The target was BfL-2-like, a C-type lectin from Branchiostoma, represented by a sequence that may be a single domain of the protein.

Target sequence: MTCRKEGATLAMPKTEELDVALRDLVKTEGGNKQHWIGMEEKDRTWYWVDGSVVGDNGYEGWNPGEPTYYYRPPRCGQYWSGPTGYPMWDDEGCTRKMRGFICQHPPS

Starting binder, a 71-residue minibinder: MEKELMKIALKLAKLYGAKKASIKYSYKKDKKGNIPVRFLVFIEGKPPITAMLFKDKDGNPILYTVLKEEN

Here is the predicted structure of the unmutated complex.
């Protein structure tokens, strides 16, 4: 994963403001294609790559009807625009080939 | 401000083993009137990288990049 250089990780859209900004970026600059973000599922609980639990702060950006929970771990999160035409969160097998990914870089 | 974006672009170029980069602004206000700084980074031998600076809750700009996996 190319994000892991110099402390970078997959992006963690923990707030609505960031999530909307990243969605718009994927829509307009990412070709509206699937892009990995930094969440993984373990035992039906979603974790950000920093170890915190997805949704503990009260915000989740899932597409309508997601996550559906597939029984093929490991499961990862992506932006996916299939239901609405706009990217929102979706679960997907971590080993699937993806159009792209979003990296978050530490403050300098 | 352009100097600061150019510093970021050169840092990204270093991560990918390049010595040169250039930038082009690509931005618009979000729904709340904040302006995330959006720009393209052109690094020799790579497709353009879409970048965005977004301020966290403490006001620190955090860099996000949109990258493509190889075909």
């Amino acid at each position: 994963m190319t994000c892991r250089k110099e402390g970078a990780t997959l992006a963690m859209p923990k707030t609505e403001e960031l999530d909307v900004a990243l969605r718009d970026l994927v829509k307009t600059e990412g070709g509206n294609k699937q892009h990995w973000i930094g969440m993984e599922e373990k035992d039906r609980t979603w974790y950000w790559v920093d170890g915190s639990v997805v949704g503990d702060n009260g915000y989740e950006g899932w597409n309508p009807g997601e996550p559906t929970y597939y029984y093929r771990p490991p499961r990862c999160g992506q932006y996916w625009s299939g239901p609405t035409g706009y990217p929102m969160w979706d679960d997907e097998g971590c080993t699937r080939k993806m159009r792209g990914f979003i990296c978050q870089h530490p403050p300098s | 401000m352009e100097k600061e974006l150019m510093k970021i672009a050169l840092k990204l170029a270093k991560l990918y083993g390049a010595k040169k980069a250039s930038i082009k602004y690509s931005y618009k206000k979000d729904k709340k009137g904040n302006i995330p700084v959006r720009f393209l980074v052109f690094i020799e031998g790579k497709p353009p990288i879409t970048a965005m600076l977004f301020k966290d809750k403490d006001g620190n700009p955090i860099l996000y990049t949109v990258l493509k996996e190889e075909n």

The site centered on a target helix, running through E17, L18, A21, L22, L25 and E29, and a neighboring strand from G100 to H105, followed by P106 and P107. The binder's fourth strand paired with this target strand, while its second and third strands met the helix. Every structure and effect described here came from computational prediction, with no measurement. Each step edited the parent, meaning the best design up to that point.

## Step 1: F54W

With F54W, predicted engagement of the target intensified. On the binder's third strand, F54 had rested against target E17, L18 and A21; the larger tryptophan kept E17 and L18, and the pose shifted. Backbone pairing with target H105 passed from binder L63 to Y64, and binder Y16 gained a hydrogen bond to target E6. The benefit may have come from this repositioning. The variant became the parent.

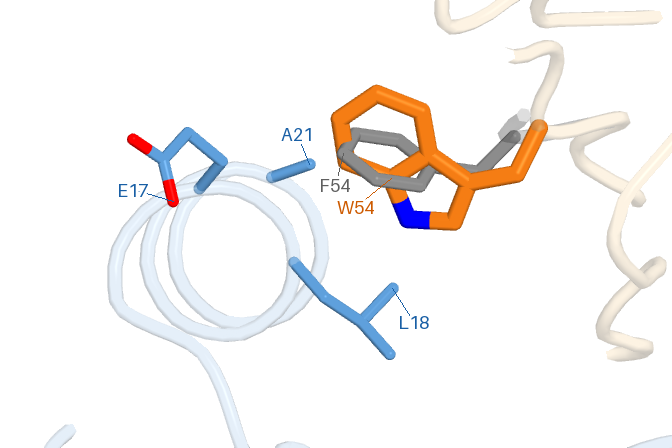
F54W beside target E17, L18 and A21, with the old side chain gray, the new one orange and target residues blue. Here and below, any dashes link polar atoms that lie close in one sampled model; some don't hold up in repeat predictions, and the text doesn't count them.

## Step 2: L63Q and T65F

Together, the fourth-strand edits L63Q and T65F were predicted to strengthen binding. Glutamine retained leucine's contact with target Q104. T65 had lain against target L22, I102 and Q104, and phenylalanine extended that reach to A11 and L18. Fuller hydrophobic packing was a plausible cause, although neither edit was tested alone. Both were carried forward.

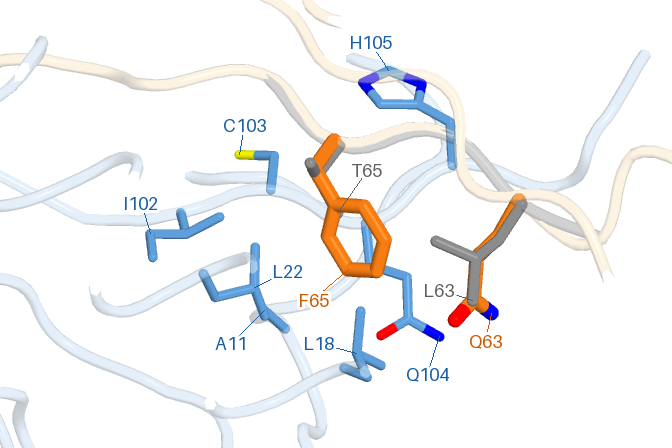
T65F and L63Q near target A11, L18, L22, I102 and Q104.

## Step 3: I62A and E70L

Under I62A and E70L, modelled affinity moved downward. Binder position 62 only grazed target P107 with either side chain. In the binder's terminal loop, leucine preserved E70's backbone bond to target R99 and contact with F101, but no longer packed against R99. Losing a carboxylate near that arginine may have contributed. The parent was retained.

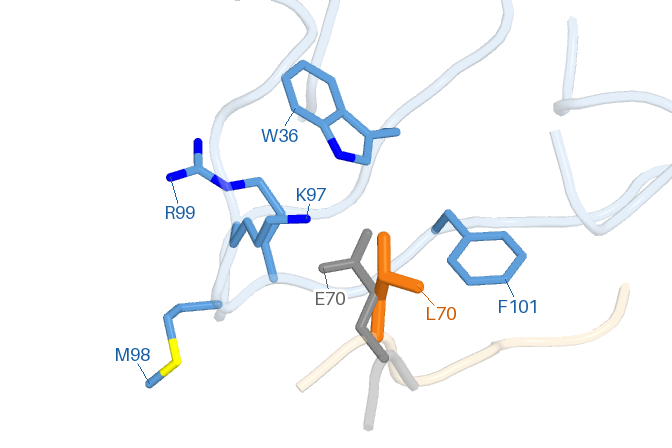
E70L near target W36, R99 and F101.

## Step 4: Y64W and F65S

Following Y64W and F65S, the target was expected to be bound about as well as by the parent, which stayed. Tryptophan kept the backbone pairing with target H105, trading tyrosine's additional hydrogen bond to H105 for one to the P106 backbone. Serine gave up nearly all the packing of F65, suggesting that a ring at 65 was dispensable in this combination.

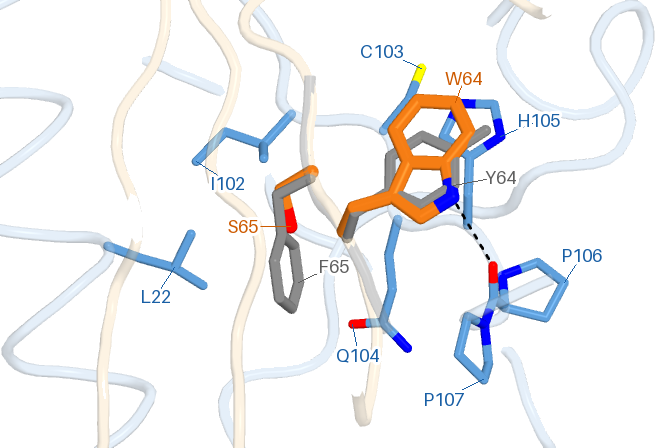
Y64W and F65S near target L22, I102, H105, P106 and P107.

## Step 5: P61V and Q63S

Computationally, the binder carrying P61V and Q63S bound comparably to the parent and was not adopted. Valine, in the loop before the fourth strand, made firmer contact with target P107, while serine loosened the contact with target Q104. Either the changes offset each other or neither mattered much.

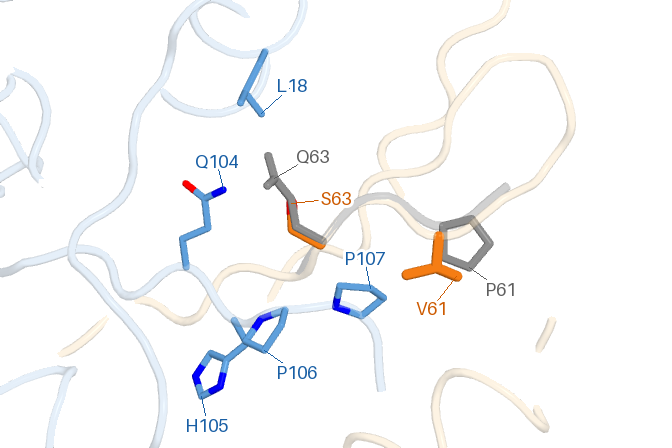
Q63S and P61V near target Q104, H105 and P107.

## Step 6: K20E and Y64W

With K20E and Y64W, predicted engagement persisted essentially unchanged, and so did the parent. Binder loop position 20 had no stable target contact with either charge. W64 again lay against target H105 and P107 and hydrogen-bonded to the P106 backbone, so tryptophan appeared to be a workable substitute for tyrosine.

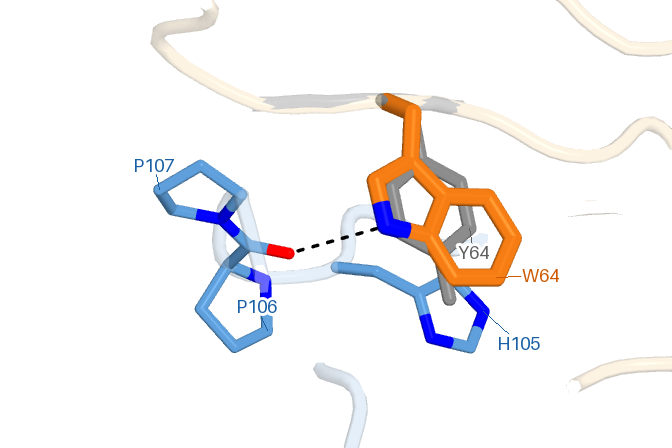
Y64W against target H105, P106 and P107.

## Step 7: I62T and L67A

The combination of I62T and L67A was predicted to weaken binding and was discarded. Position 62 remained marginal. Binder L67 had bridged the target's helix and strand, contacting L25, E29 and I102, whereas alanine scarcely reached the surface. The salt bridge from binder R38 to target E29 also disappeared. Lost packing at 67 seemed the likelier cause.

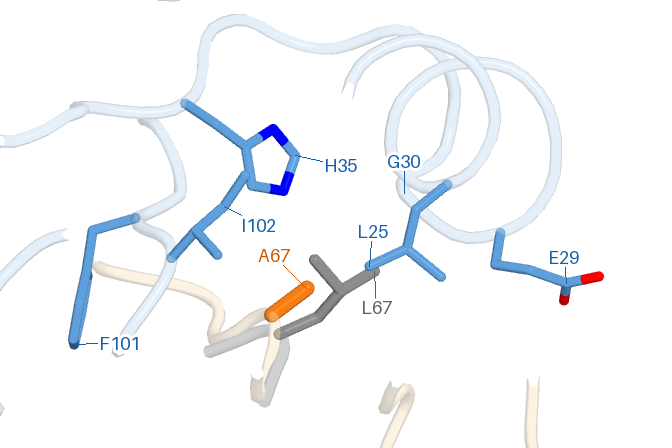
L67A near target L25, E29 and I102.

## Step 8: Y64S and E69Q

Under Y64S and E69Q, computed affinity fell, and the parent stood. Serine maintained backbone pairing with target H105 but lacked the ring that had covered H105, P106 and P107. Neutral glutamine, farther along the fourth strand, gave up E69's salt bridge to target K33. Either loss could have accounted for the decline.

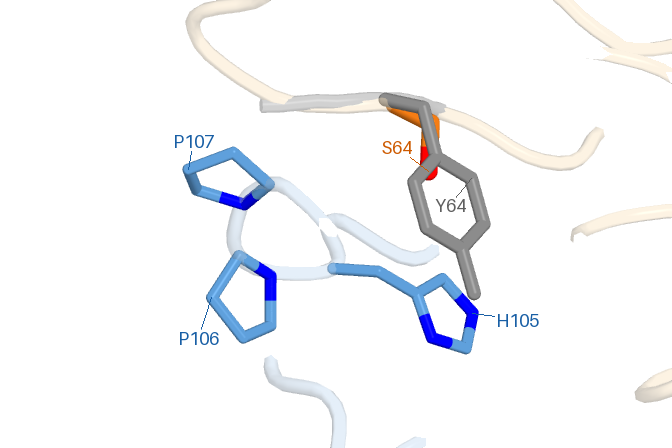
Y64S beside target H105, P106 and P107.

## Step 9: M52A and F65V

After M52A and F65V, the target was expected to be bound less well than by the parent. From the third strand, M52 had spanned target A21, L22 and L25; alanine reached only L25. Valine at 65 lost target A11 and L18. Shrinking both side chains probably left the hydrophobic helix face poorly covered, and the pair was dropped.

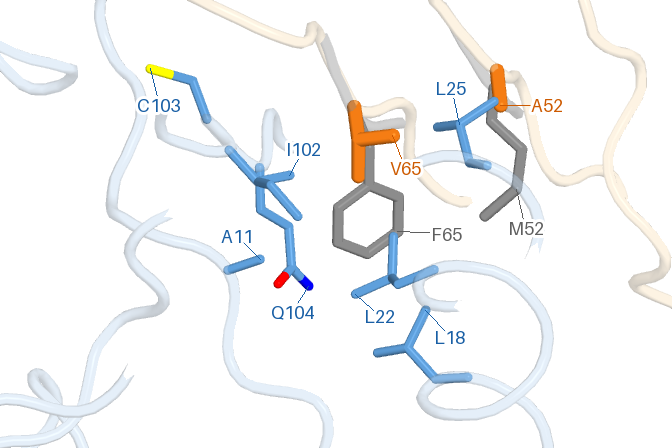
F65V and M52A near target A11, L18, L22 and L25.

## Step 10: R38Y and V66M

In the model, the binder carrying R38Y and V66M bound unfavorably compared with the parent, which was kept. On the second strand, R38 had formed a salt bridge with target E29 and hydrogen bonds to T28 and the D24 backbone. Tyrosine retained only the packing against target L25. Methionine preserved the backbone bond to target C103 and added contact with H105, but binder Y64 lost a hydrogen bond there. Removing the positive charge from an acidic patch was a likely liability.

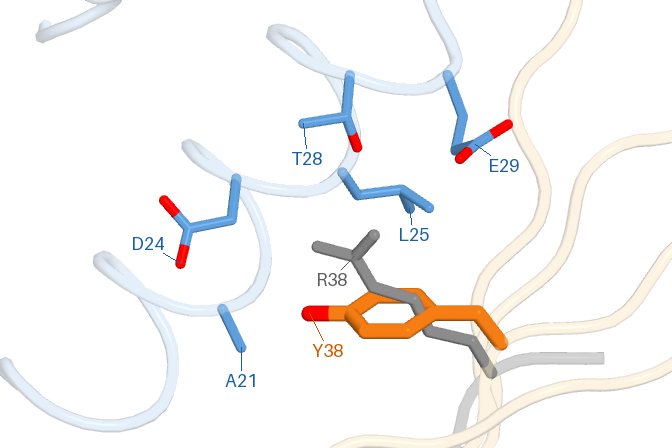
R38Y facing target D24, L25, T28 and E29.

## Step 11: W54F

With the reversion W54F, predicted engagement waned. Both rings contacted target E17, L18 and A21 in this comparison, and binder P36 even gained contact with A21, so the contacts did not explain the decline. Tryptophan remained in the parent.

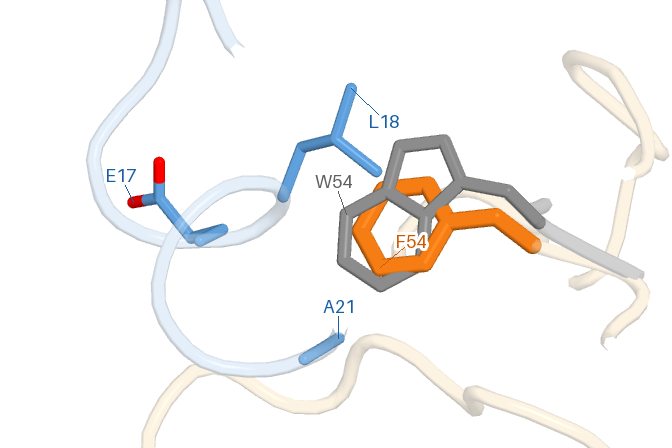
W54F beside target E17, L18 and A21.

## Step 12: F65E and L67G

Introducing F65E and L67G was predicted to weaken binding greatly, and no reliable complex emerged. In the parent, these residues covered a largely hydrophobic surface including target L18, L22, L25 and I102. Glutamate would have brought charge to that surface, while glycine removed a side chain and could have destabilized the strand. Their effects could not be separated, and neither was kept.

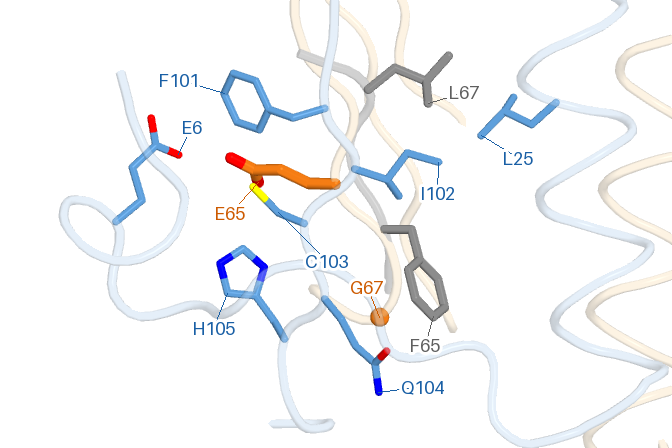
F65E and L67G with target L25, F101, I102 and Q104.

## Step 13: Y64I and F65V

Under Y64I and F65V, modelled affinity declined, leaving the parent in place. Isoleucine kept backbone pairing with target H105 but lost the additional hydrogen bond and the contact with P106. Valine packed only against target L22, which binder M52 no longer contacted. The result was consistent with an aromatic preference at 64, although valine might also have contributed.

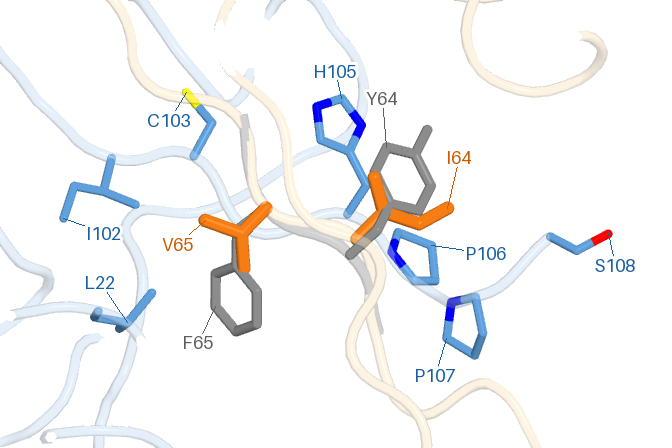
Y64I and F65V near target L22, I102, H105, P106 and P107.

## Step 14: K68V and E69A

Following K68V and E69A, poorer binding than the parent's was expected, and the edits were set aside. At the end of the fourth strand, K68 had formed a salt bridge with target E6, and E69 one with target K33. Both vanished, as did binder Y16's hydrogen bond to E6. Backbone pairing with target F101 survived, pointing to a role for the charged side chains.

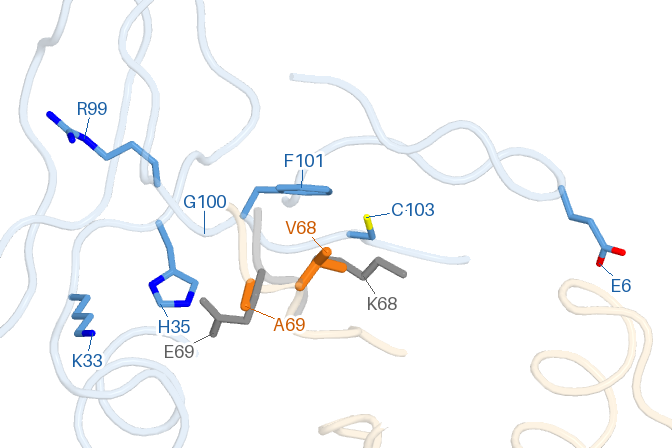
K68V and E69A near target E6, K33 and F101.

## Step 15: R38K and W54F

Computationally, the R38K and W54F variant compared unfavorably with the parent and was not retained. Lysine still contacted target L25 and T28, but formed its salt bridge with D24 instead of E29. F54 kept the same helix contacts as tryptophan. Because W54F alone had already lowered predicted binding, lysine could not be assigned the loss.

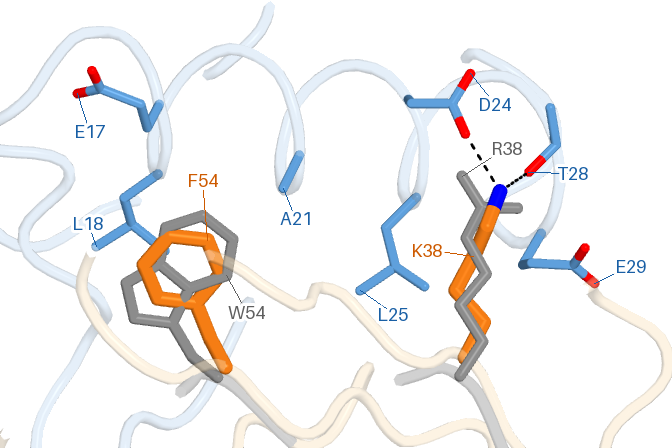
R38K and W54F along target E17, L18, A21, D24, T28 and E29.

## Step 16: K57S and F65L

With K57S and F65L, predicted engagement held about level, so the parent continued. Binder loop position 57 had no lasting target contact before or after. Leucine at 65 kept target L22, I102 and Q104 while giving up A11 and L18, suggesting that phenylalanine's longer reach added little.

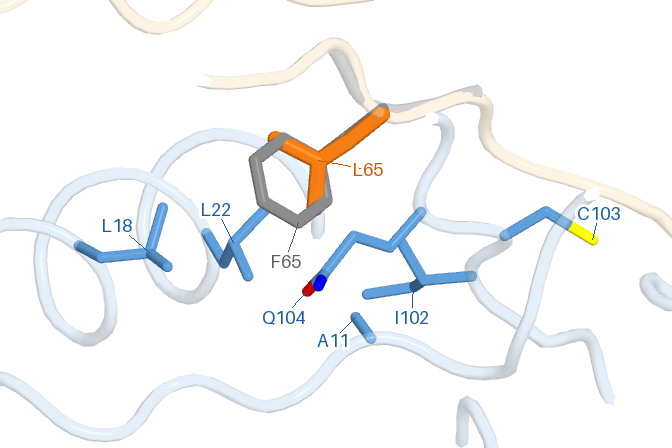
F65L near target A11, L18, L22, I102 and Q104.

## Step 17: L67R

On its own, L67R was predicted to weaken binding severely, and the model could not place the binder with confidence. Leucine had fitted against target L25, E29 and I102. Despite the nearby glutamate, a long, charged arginine was probably incompatible with this mostly hydrophobic niche. Leucine was kept.

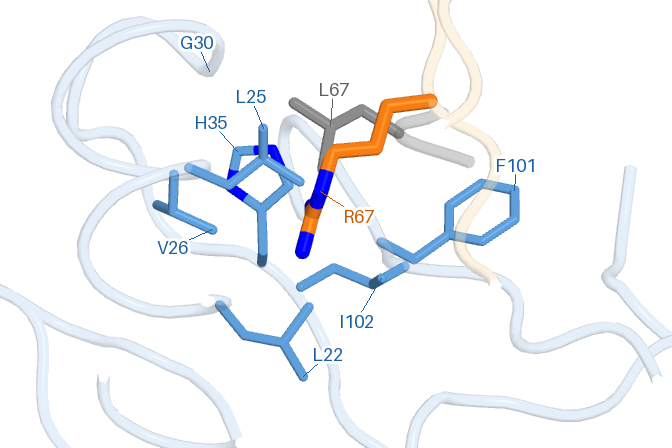
L67R laid onto the earlier design's pose, near target L22, L25, V26 and I102.

## Step 18: W54F and F65S

Under W54F and F65S, modelled affinity moved upward. F54 retained target E17, L18 and A21, while serine only brushed L22, I102, C103 and Q104. Binder Q63 gained contact with target L18, and binder P36 with A21. Since W54F alone had been unfavorable, its effect evidently depended on position 65. Two smaller side chains may have let the sheet settle differently against the helix, though the contacts did not establish this. The variant became the parent.

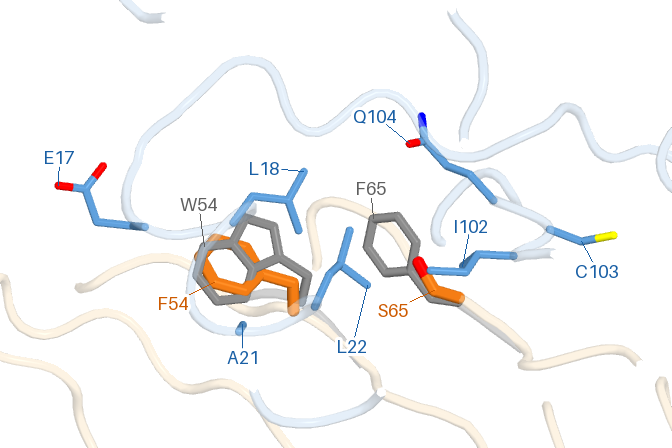
F65S and W54F near target E17, L18, A21, L22 and I102.

## Step 19: A51L and E70F

After A51L and E70F, the target was expected to be bound far less well than by the parent. Third-strand A51 had lightly touched target L25, and E70 had hydrogen-bonded to target W36 and the R99 backbone while resting against F101. Neither replacement held a stable contact. The pose shifted, separating binder R38 from target E29, T50 from L25 and F54 from A21. Added bulk at either position may have displaced the sheet, and both edits were rejected.

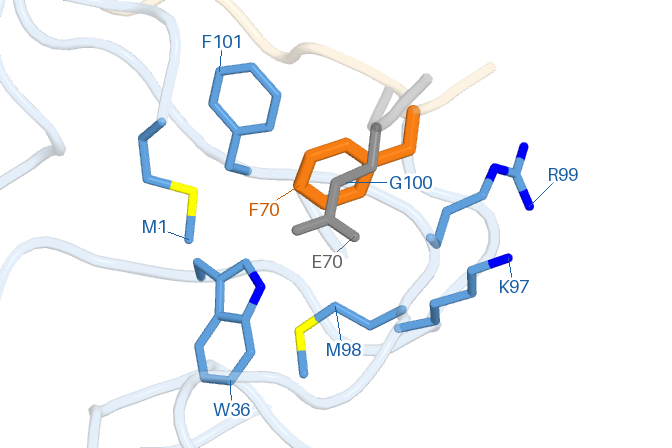
E70F near target W36, R99 and F101.

## The resulting design

The best design came from step 18. It differed from the start only by L63Q and T65S, yet was predicted to bind far better, with a confidently modelled interface.

Final sequence: MEKELMKIALKLAKLYGAKKASIKYSYKKDKKGNIPVRFLVFIEGKPPITAMLFKDKDGNPIQYSVLKEEN

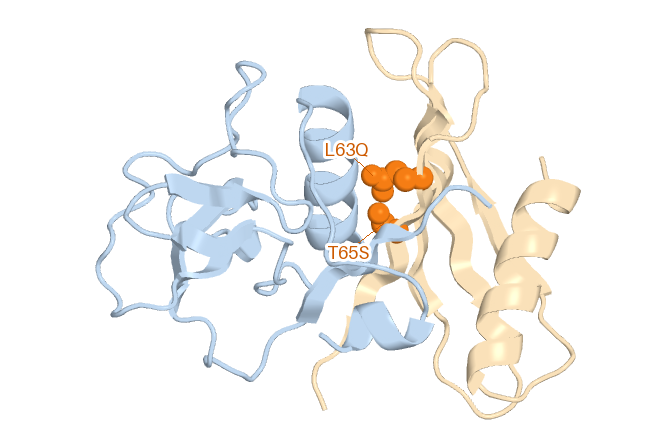
The final complex, with the target pale blue, the binder pale orange and side chains that differ from the start as orange spheres.

The predictions favored a binder strand paired through positions 64, 66, 68 and 70 with the backbone of target H105, C103, F101 and R99. Along it, they favored leucine at 67 against target L25 and I102, and tyrosine or tryptophan at 64 over H105 and P107. Against the target helix, they favored a long hydrophobic residue at binder position 52 and an aromatic at 54, chosen together with position 65: phenylalanine at 54 did best alongside a small serine.

Around this core, the preferred binder residues were polar: R38 facing target E29, K68 facing E6, E70 near W36 and R99, and possibly E69 near K33. Most of these preferences were inferred from paired edits. The clearest change to avoid was arginine at 67. The predictions also disfavored combinations that shrank 52 or 67, removed the ring at 64, stripped the flanking charges, or added bulk at 51 and 70.